Biochemist: The target is 6-pyruvoyltetrahydropterin synthase from Guillardia theta: MVAVNSPWLTLLVLPAMMRGFTEATAPALVSRTSAAVPSAHFSSSPMKNFATSMHLRGGGERYSLGLRDSIMIAHSFTGKEFGPAQNMHGATYTVDVEFHVESLAPRLNWVLDIGEGMTMLKKVLGEYNFKNLNELFPGENTTTEFMCKKIFEGLCVELKGKFKGSITVKLWESHSAWASYTNDIGADGC

The starting minibinder is: MTIYITKENEKPFLEVLRILRKNPDFTREELEEILEENLGGFPDFKEEDFEDLVEFFMETKEQQQ

Structural biologist: All structures here are modelled, and every effect on binding comes from computation rather than experiment.

Biochemist: What does Arg21Phe do in the binder's first helix?

Structural biologist: Predicted binding is unchanged. Arginine lies against target Phe130 and Lys131, while phenylalanine keeps only Lys131, and binder Tyr4 picks up target Leu14. The positive charge seems dispensable here, so we keep the starting design.

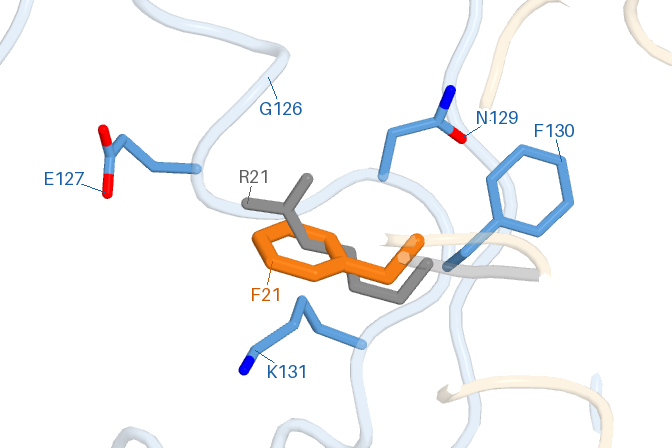
Arg21Phe near target Phe130 and Lys131, with the old side chain gray, the new one orange and target residues blue. Dashes in these pictures mark polar contacts in a single prediction; some don't hold up in repeat predictions, and the text doesn't count them.

Biochemist: And Glu48Asn, in the third helix?

Structural biologist: It is predicted to be neutral and is not kept. Neither side chain holds a steady contact with the target, which probably explains the indifference.

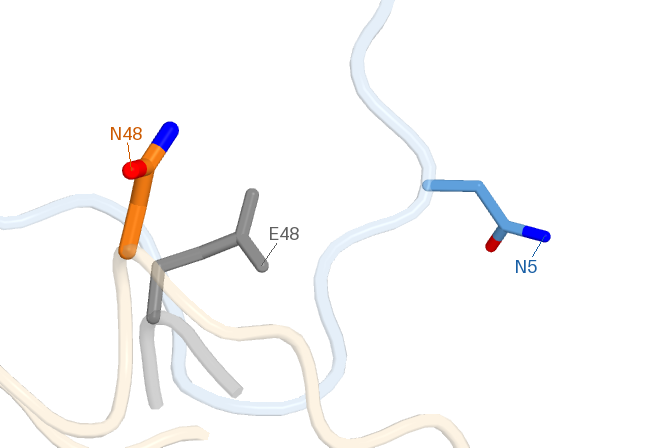
Glu48Asn, shown with target Asn5.

Biochemist: What about Ile3Leu + Glu10Lys + Phe13Leu?

Structural biologist: Predicted binding is sharply reduced, with no reliable placement of the binder. In the starting design, Ile3 on the binder's strand touches target Trp8 and forms a backbone hydrogen bond with target Gly90. In the first helix, Glu10 rests on target Met88, and Phe13 grazes target Ala74 and Gly90. Any of the substitutions could be responsible.

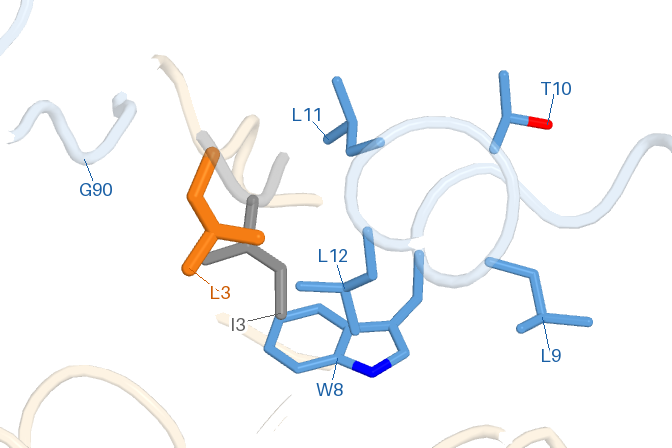
Ile3Leu near target Trp8 and Gly90.

Biochemist: How does Leu53Met + Phe57Pro fare?

Structural biologist: It is predicted to be strongly deleterious, leaving the binding mode uncertain. Both positions lie in the third helix, where Leu53 meets target Trp8 and Phe57 meets target Met72. Proline lacks the amide hydrogen a helix needs, making it a plausible culprit, though its effect is not isolated.

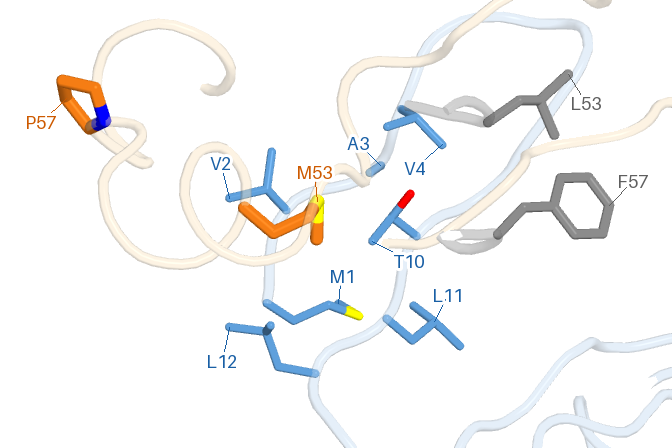
Leu53Met + Phe57Pro laid onto the earlier pose, with target Met1 to Val4 and Thr10 to Leu12.

Biochemist: And Glu10Met + Leu53Tyr?

Structural biologist: Predicted binding stays about the same. Methionine rests on target Met88 as glutamate did, while tyrosine gives up target Trp8. The binder shifts, gaining hydrogen bonds to target Thr92 and the Phe130 backbone but shedding packing elsewhere. These changes may cancel, and the mutant is not kept.

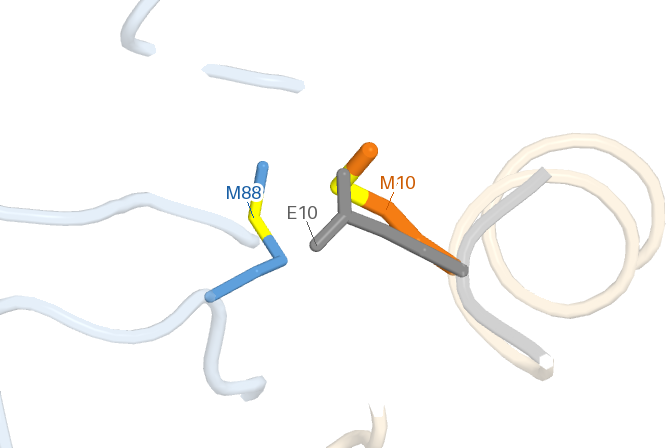
Glu10Met beside target Met88.

Biochemist: What happens with Thr6Val + Asn9Asp + Leu14Ala?

Structural biologist: Predicted binding is greatly reduced, and no trustworthy complex emerges. Originally, Thr6 in the loop and Asn9 in the first helix touch target Pro7, with Asn9 hydrogen-bonding to its backbone. Binder Leu14 covers target Met88 and Asn132. Alanine would offer much less hydrophobic surface there, but the substitutions cannot be separated.

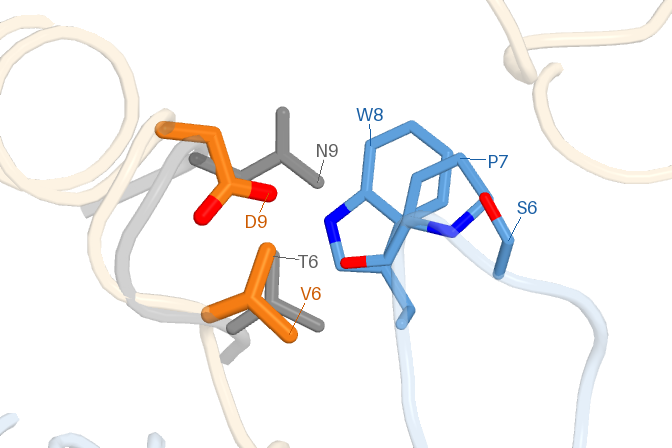
Thr6Val + Asn9Asp laid onto the earlier pose, near target Ser6, Pro7 and Trp8.

Biochemist: What about Ile3Asn + Phe56Met?

Structural biologist: The pair is predicted to be highly deleterious. Asn3 only brushes target His89, losing isoleucine's packing and its backbone bond to target Gly90. In the third helix, Met56 keeps target Met72 but lets go of Gly90 and Ala91. Asparagine suits strands poorly, so weaker pairing may contribute.

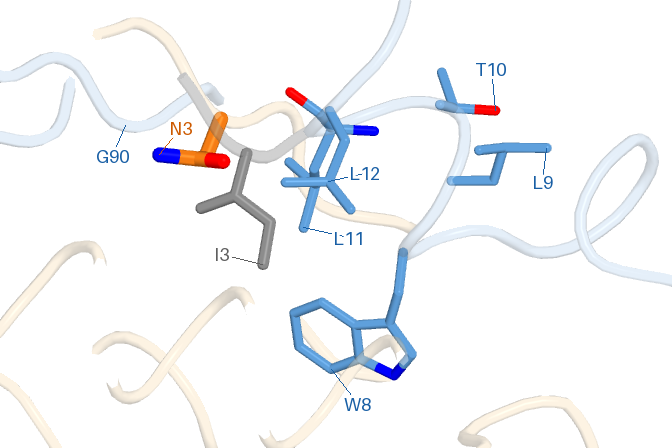
Ile3Asn near target Trp8 and Gly90.

Biochemist: What does Glu10Leu do alone?

Structural biologist: It is predicted to be severely deleterious, with no dependable pose. Glutamate and methionine both rested on target Met88, so neither charge nor greasiness explains this. Leucine's branched shape may fit poorly, but the contacts do not settle it.

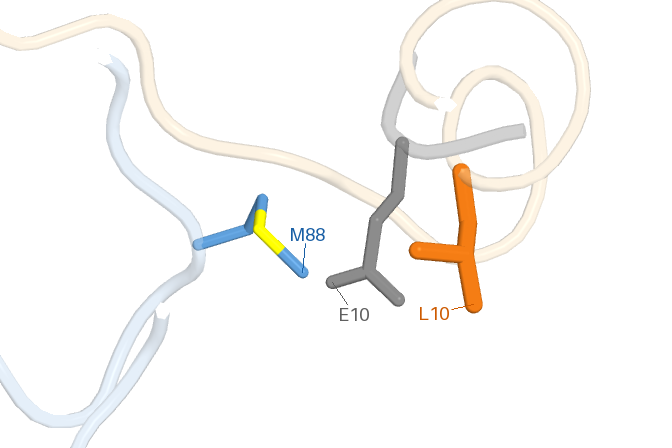
Glu10Leu laid onto the earlier pose, beside target Met88.

Biochemist: And Ile5Glu, just after the strand?

Structural biologist: Predicted binding is reduced. Isoleucine lies against target Met88 and shares a backbone hydrogen bond with it, whereas glutamate makes no lasting contact. The binder moves, and its Ile3 loses the bond to target Gly90. A hydrophobic side chain here probably steadies the strand pairing.

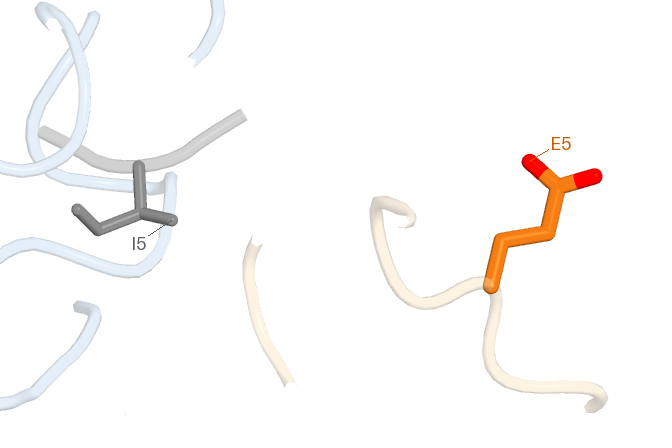
Ile5Glu, with the old binder laid onto the new pose and no target residue close enough to draw.

Biochemist: How about Phe13Gln?

Structural biologist: Predicted binding is drastically reduced, and the binder has no convincing position. Phenylalanine only skims target Ala74 and Gly90, so direct contacts explain little. The ring may support the binder's own core, which would also fit the earlier mutant containing Phe13Leu.

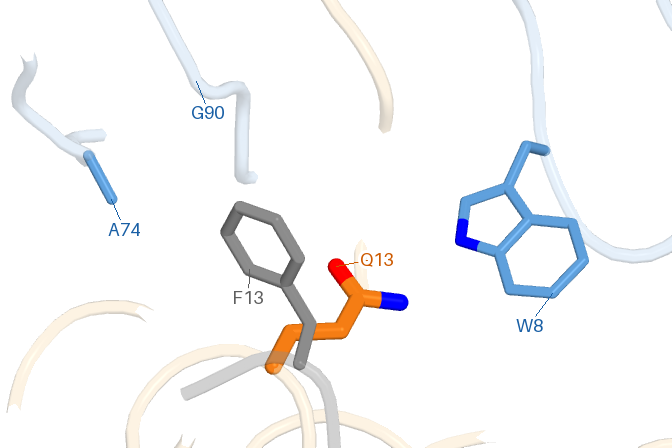
Phe13Gln laid onto the earlier pose, near target Trp8, Ala74 and Gly90.

Biochemist: What comes of Ile3Val + Leu17Met + Phe56Leu?

Structural biologist: This is predicted to be beneficial and becomes the working design. In the first helix, Met17 keeps leucine's contacts with target Phe130 and Lys131 and also reaches target Met72, Ile73 and Ala74. Val3 sheds its packing but preserves the backbone bond to target Gly90. Leu56 retains phenylalanine's contacts and adds a backbone hydrogen bond to target Thr92. Methionine's flexible reach may help, but the credit belongs to the set.

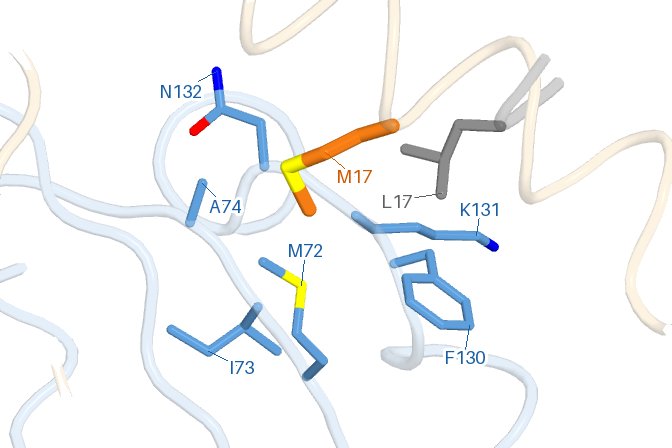
Leu17Met among target Met72, Ile73, Ala74, Phe130 and Lys131.

Biochemist: And Glu36Lys + Asp44Glu on that background?

Structural biologist: Predicted binding is unaffected, so the working design stands. Position 36, in the second helix, has no steady target contact either way. In the following loop, Glu44 just grazes target Ser6, where aspartate held nothing.

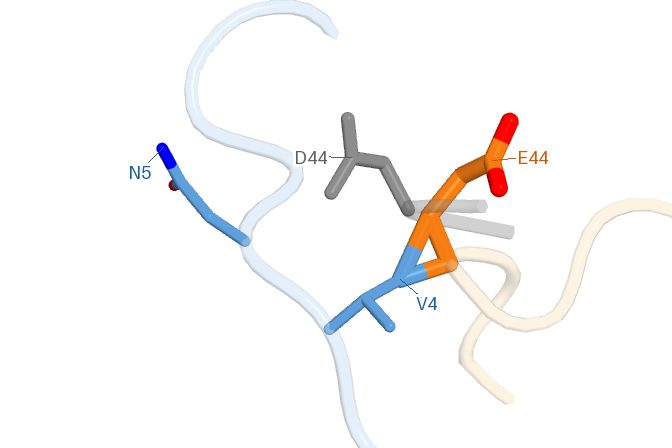
Asp44Glu near target Val4 and Asn5, with the old binder laid onto the new pose.

Biochemist: What about Pro24Gln + Gln64Arg?

Structural biologist: Predicted binding is improved, and both are carried forward. Loop residue Pro24 had no stable contact, but glutamine hydrogen-bonds to target Asn129 and lies against Phe130. Near the third helix's end, Gln64 hardly touched the target. Arginine forms a salt bridge with target Asp69 and hydrogen bonds to the Ser70 and Lys122 backbones, despite that lysine's like charge. Either or both of these polar anchors could supply the gain.

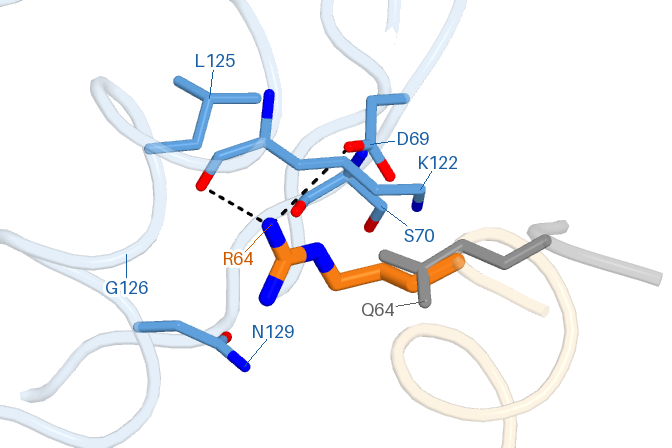
Gln64Arg near target Asp69, Ser70 and Lys122, with the old binder laid onto the new pose.

Biochemist: How does Asn9Leu + Met17Ile + Thr60Tyr compare?

Structural biologist: It is predicted to be neutral and is not adopted. Leu9 loses asparagine's contact, by now with target Trp8. Ile17 keeps target Met72 and Phe130 but drops Ile73, Ala74 and Lys131. In the third helix, Tyr60 spreads across target Ser70 to Met72 and Phe130, trading threonine's hydrogen bond to Ser70 for one to Asn129. Gains and losses may balance.

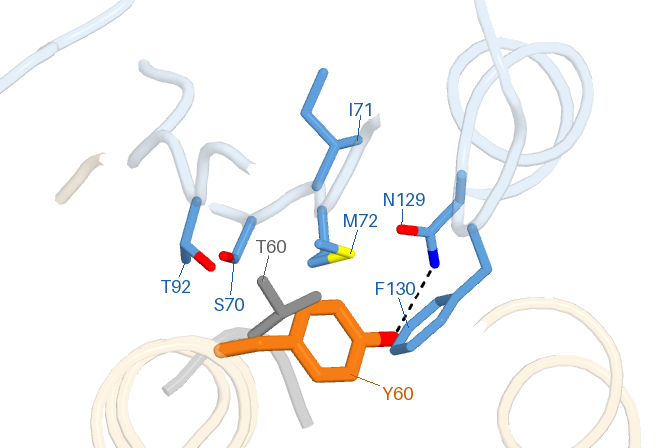
Thr60Tyr among target Ser70, Ile71, Met72, Asn129 and Phe130.

Biochemist: And Asn9Leu by itself?

Structural biologist: It is predicted to be beneficial and joins the working design. Leucine again leaves target Trp8 and finds no steady partner, so the effect seems indirect, perhaps through a more stable first helix. As the binder shifts, its Phe13 settles on target Ala74, and its Arg21 switches backbone partners from target Phe130 to Gly126 and Asn129. This suggests that Met17Ile + Thr60Tyr together offset the benefit earlier.

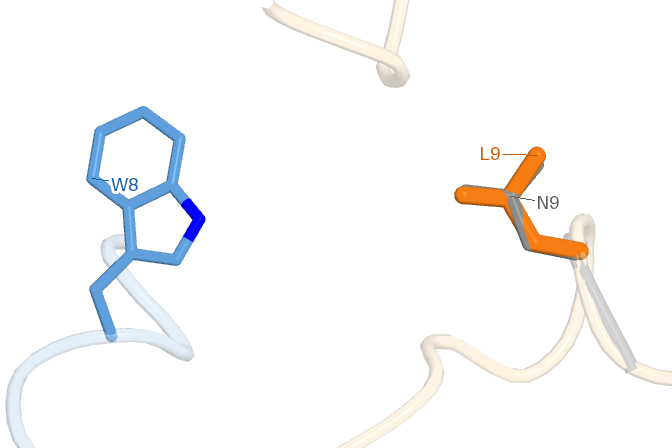
Asn9Leu near target Trp8.

Biochemist: What does Phe42Tyr do?

Structural biologist: Predicted binding is unchanged, and phenylalanine stays. This loop position has lost its original contact with target Trp8, and the added hydroxyl finds no target partner.

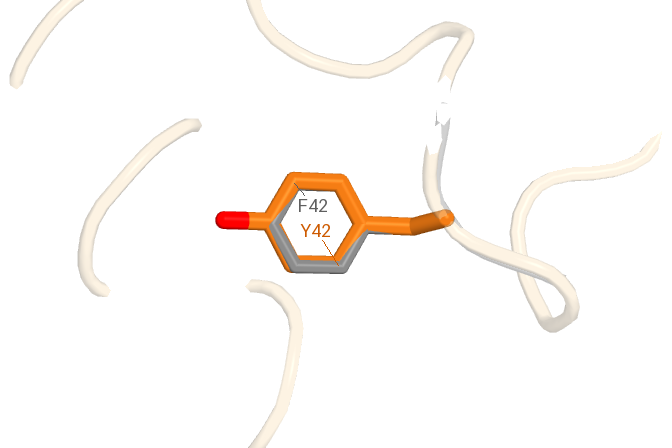
Phe42Tyr, with the old binder laid onto the new pose and no target residue close enough to draw.

Biochemist: And Thr2Ile + Glu59His + Glu62Ala?

Structural biologist: The combination is predicted to be deleterious. On the strand, Ile2 keeps target His89 and adds Ala16. In the third helix, His59 only grazes target Thr92, which glutamate lay against, and position 62 remains out of steady contact. The looser hold on Thr92 or the lost negative charges might matter, but neither is isolated.

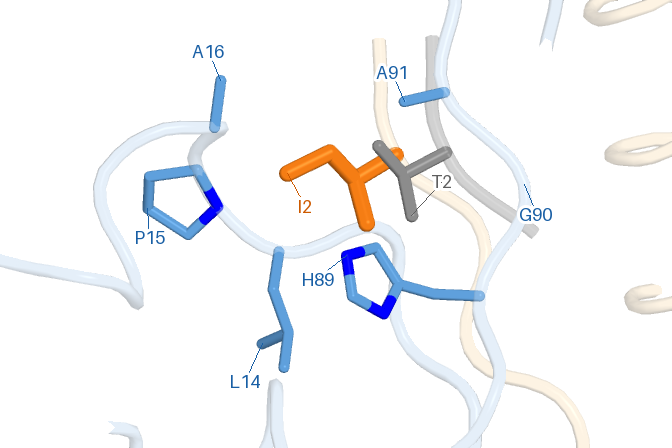
Thr2Ile near target Ala16 and His89.

Biochemist: What about Met1Leu + Arg21Trp + Thr60Leu?

Structural biologist: Predicted binding is heavily reduced. Leu1 preserves the strand's backbone bond to target Thr92. Trp21 lies against target Phe130 and Lys131 but forfeits arginine's hydrogen bonds to the Gly126 and Asn129 backbones. Leu60 packs more widely, yet cannot make threonine's hydrogen bond to Thr92. The lost bonds may matter together, although Arg21Phe and the mutant containing Thr60Tyr were neutral on earlier backgrounds.

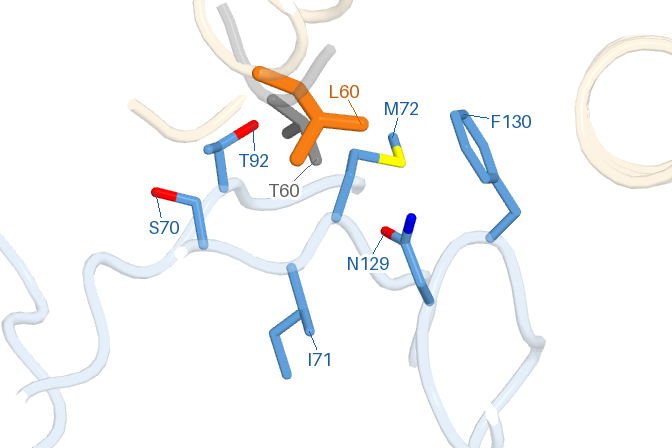
Thr60Leu among target Ser70, Met72, Thr92 and Phe130.

Biochemist: Which design comes out best overall?

Structural biologist: The one carrying Ile3Val + Asn9Leu + Leu17Met + Pro24Gln + Phe56Leu + Gln64Arg. Its predicted binding is greatly improved over the start, and its interface is modelled with confidence.

Its sequence is: MTVYITKELEKPFLEVMRILRKNQDFTREELEEILEENLGGFPDFKEEDFEDLVELFMETKEQRQ

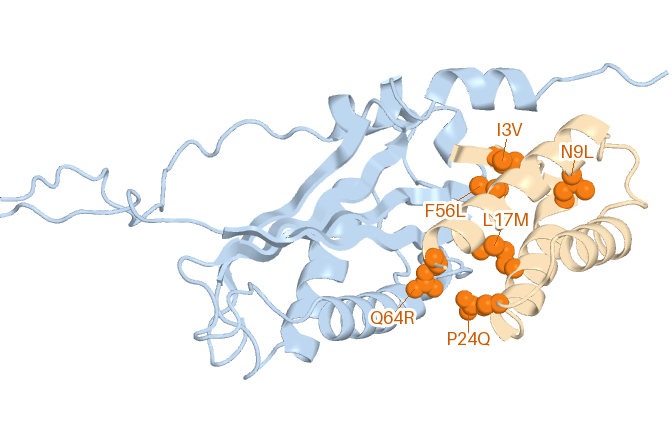
The whole final complex, with the target pale blue, the binder pale orange and side chains that differ from the start as orange spheres.

Biochemist: So what does this target want from a binder?

Structural biologist: The predictions favor a short strand whose positions 1, 3 and 5 pair through their backbones with target Thr92, Gly90 and Met88. That goes with a beta-branched hydrophobic residue at 3 and isoleucine at 5. They also favor hydrophobic cover of target Met72, Ala74, Met88 and Phe130, provided by binder Phe13, Leu14, Met17, Leu56 and Phe57, with leucine at 9 apparently helping indirectly.

Around that patch, the favored design uses polar side chains: Arg21 and Gln24 toward target Asn129, Thr60 toward target Thr92, and Arg64 toward target Asp69. Binder positions 36, 42, 44 and 48 appear tolerant of the changes tried.

The predictions argue against glutamate at 5, leucine at 10 and glutamine at 13. Less certainly, because these came in combinations, they discourage asparagine at 3, proline within the third helix, and exchanging the hydrogen bonds at both 21 and 60 for hydrophobic bulk.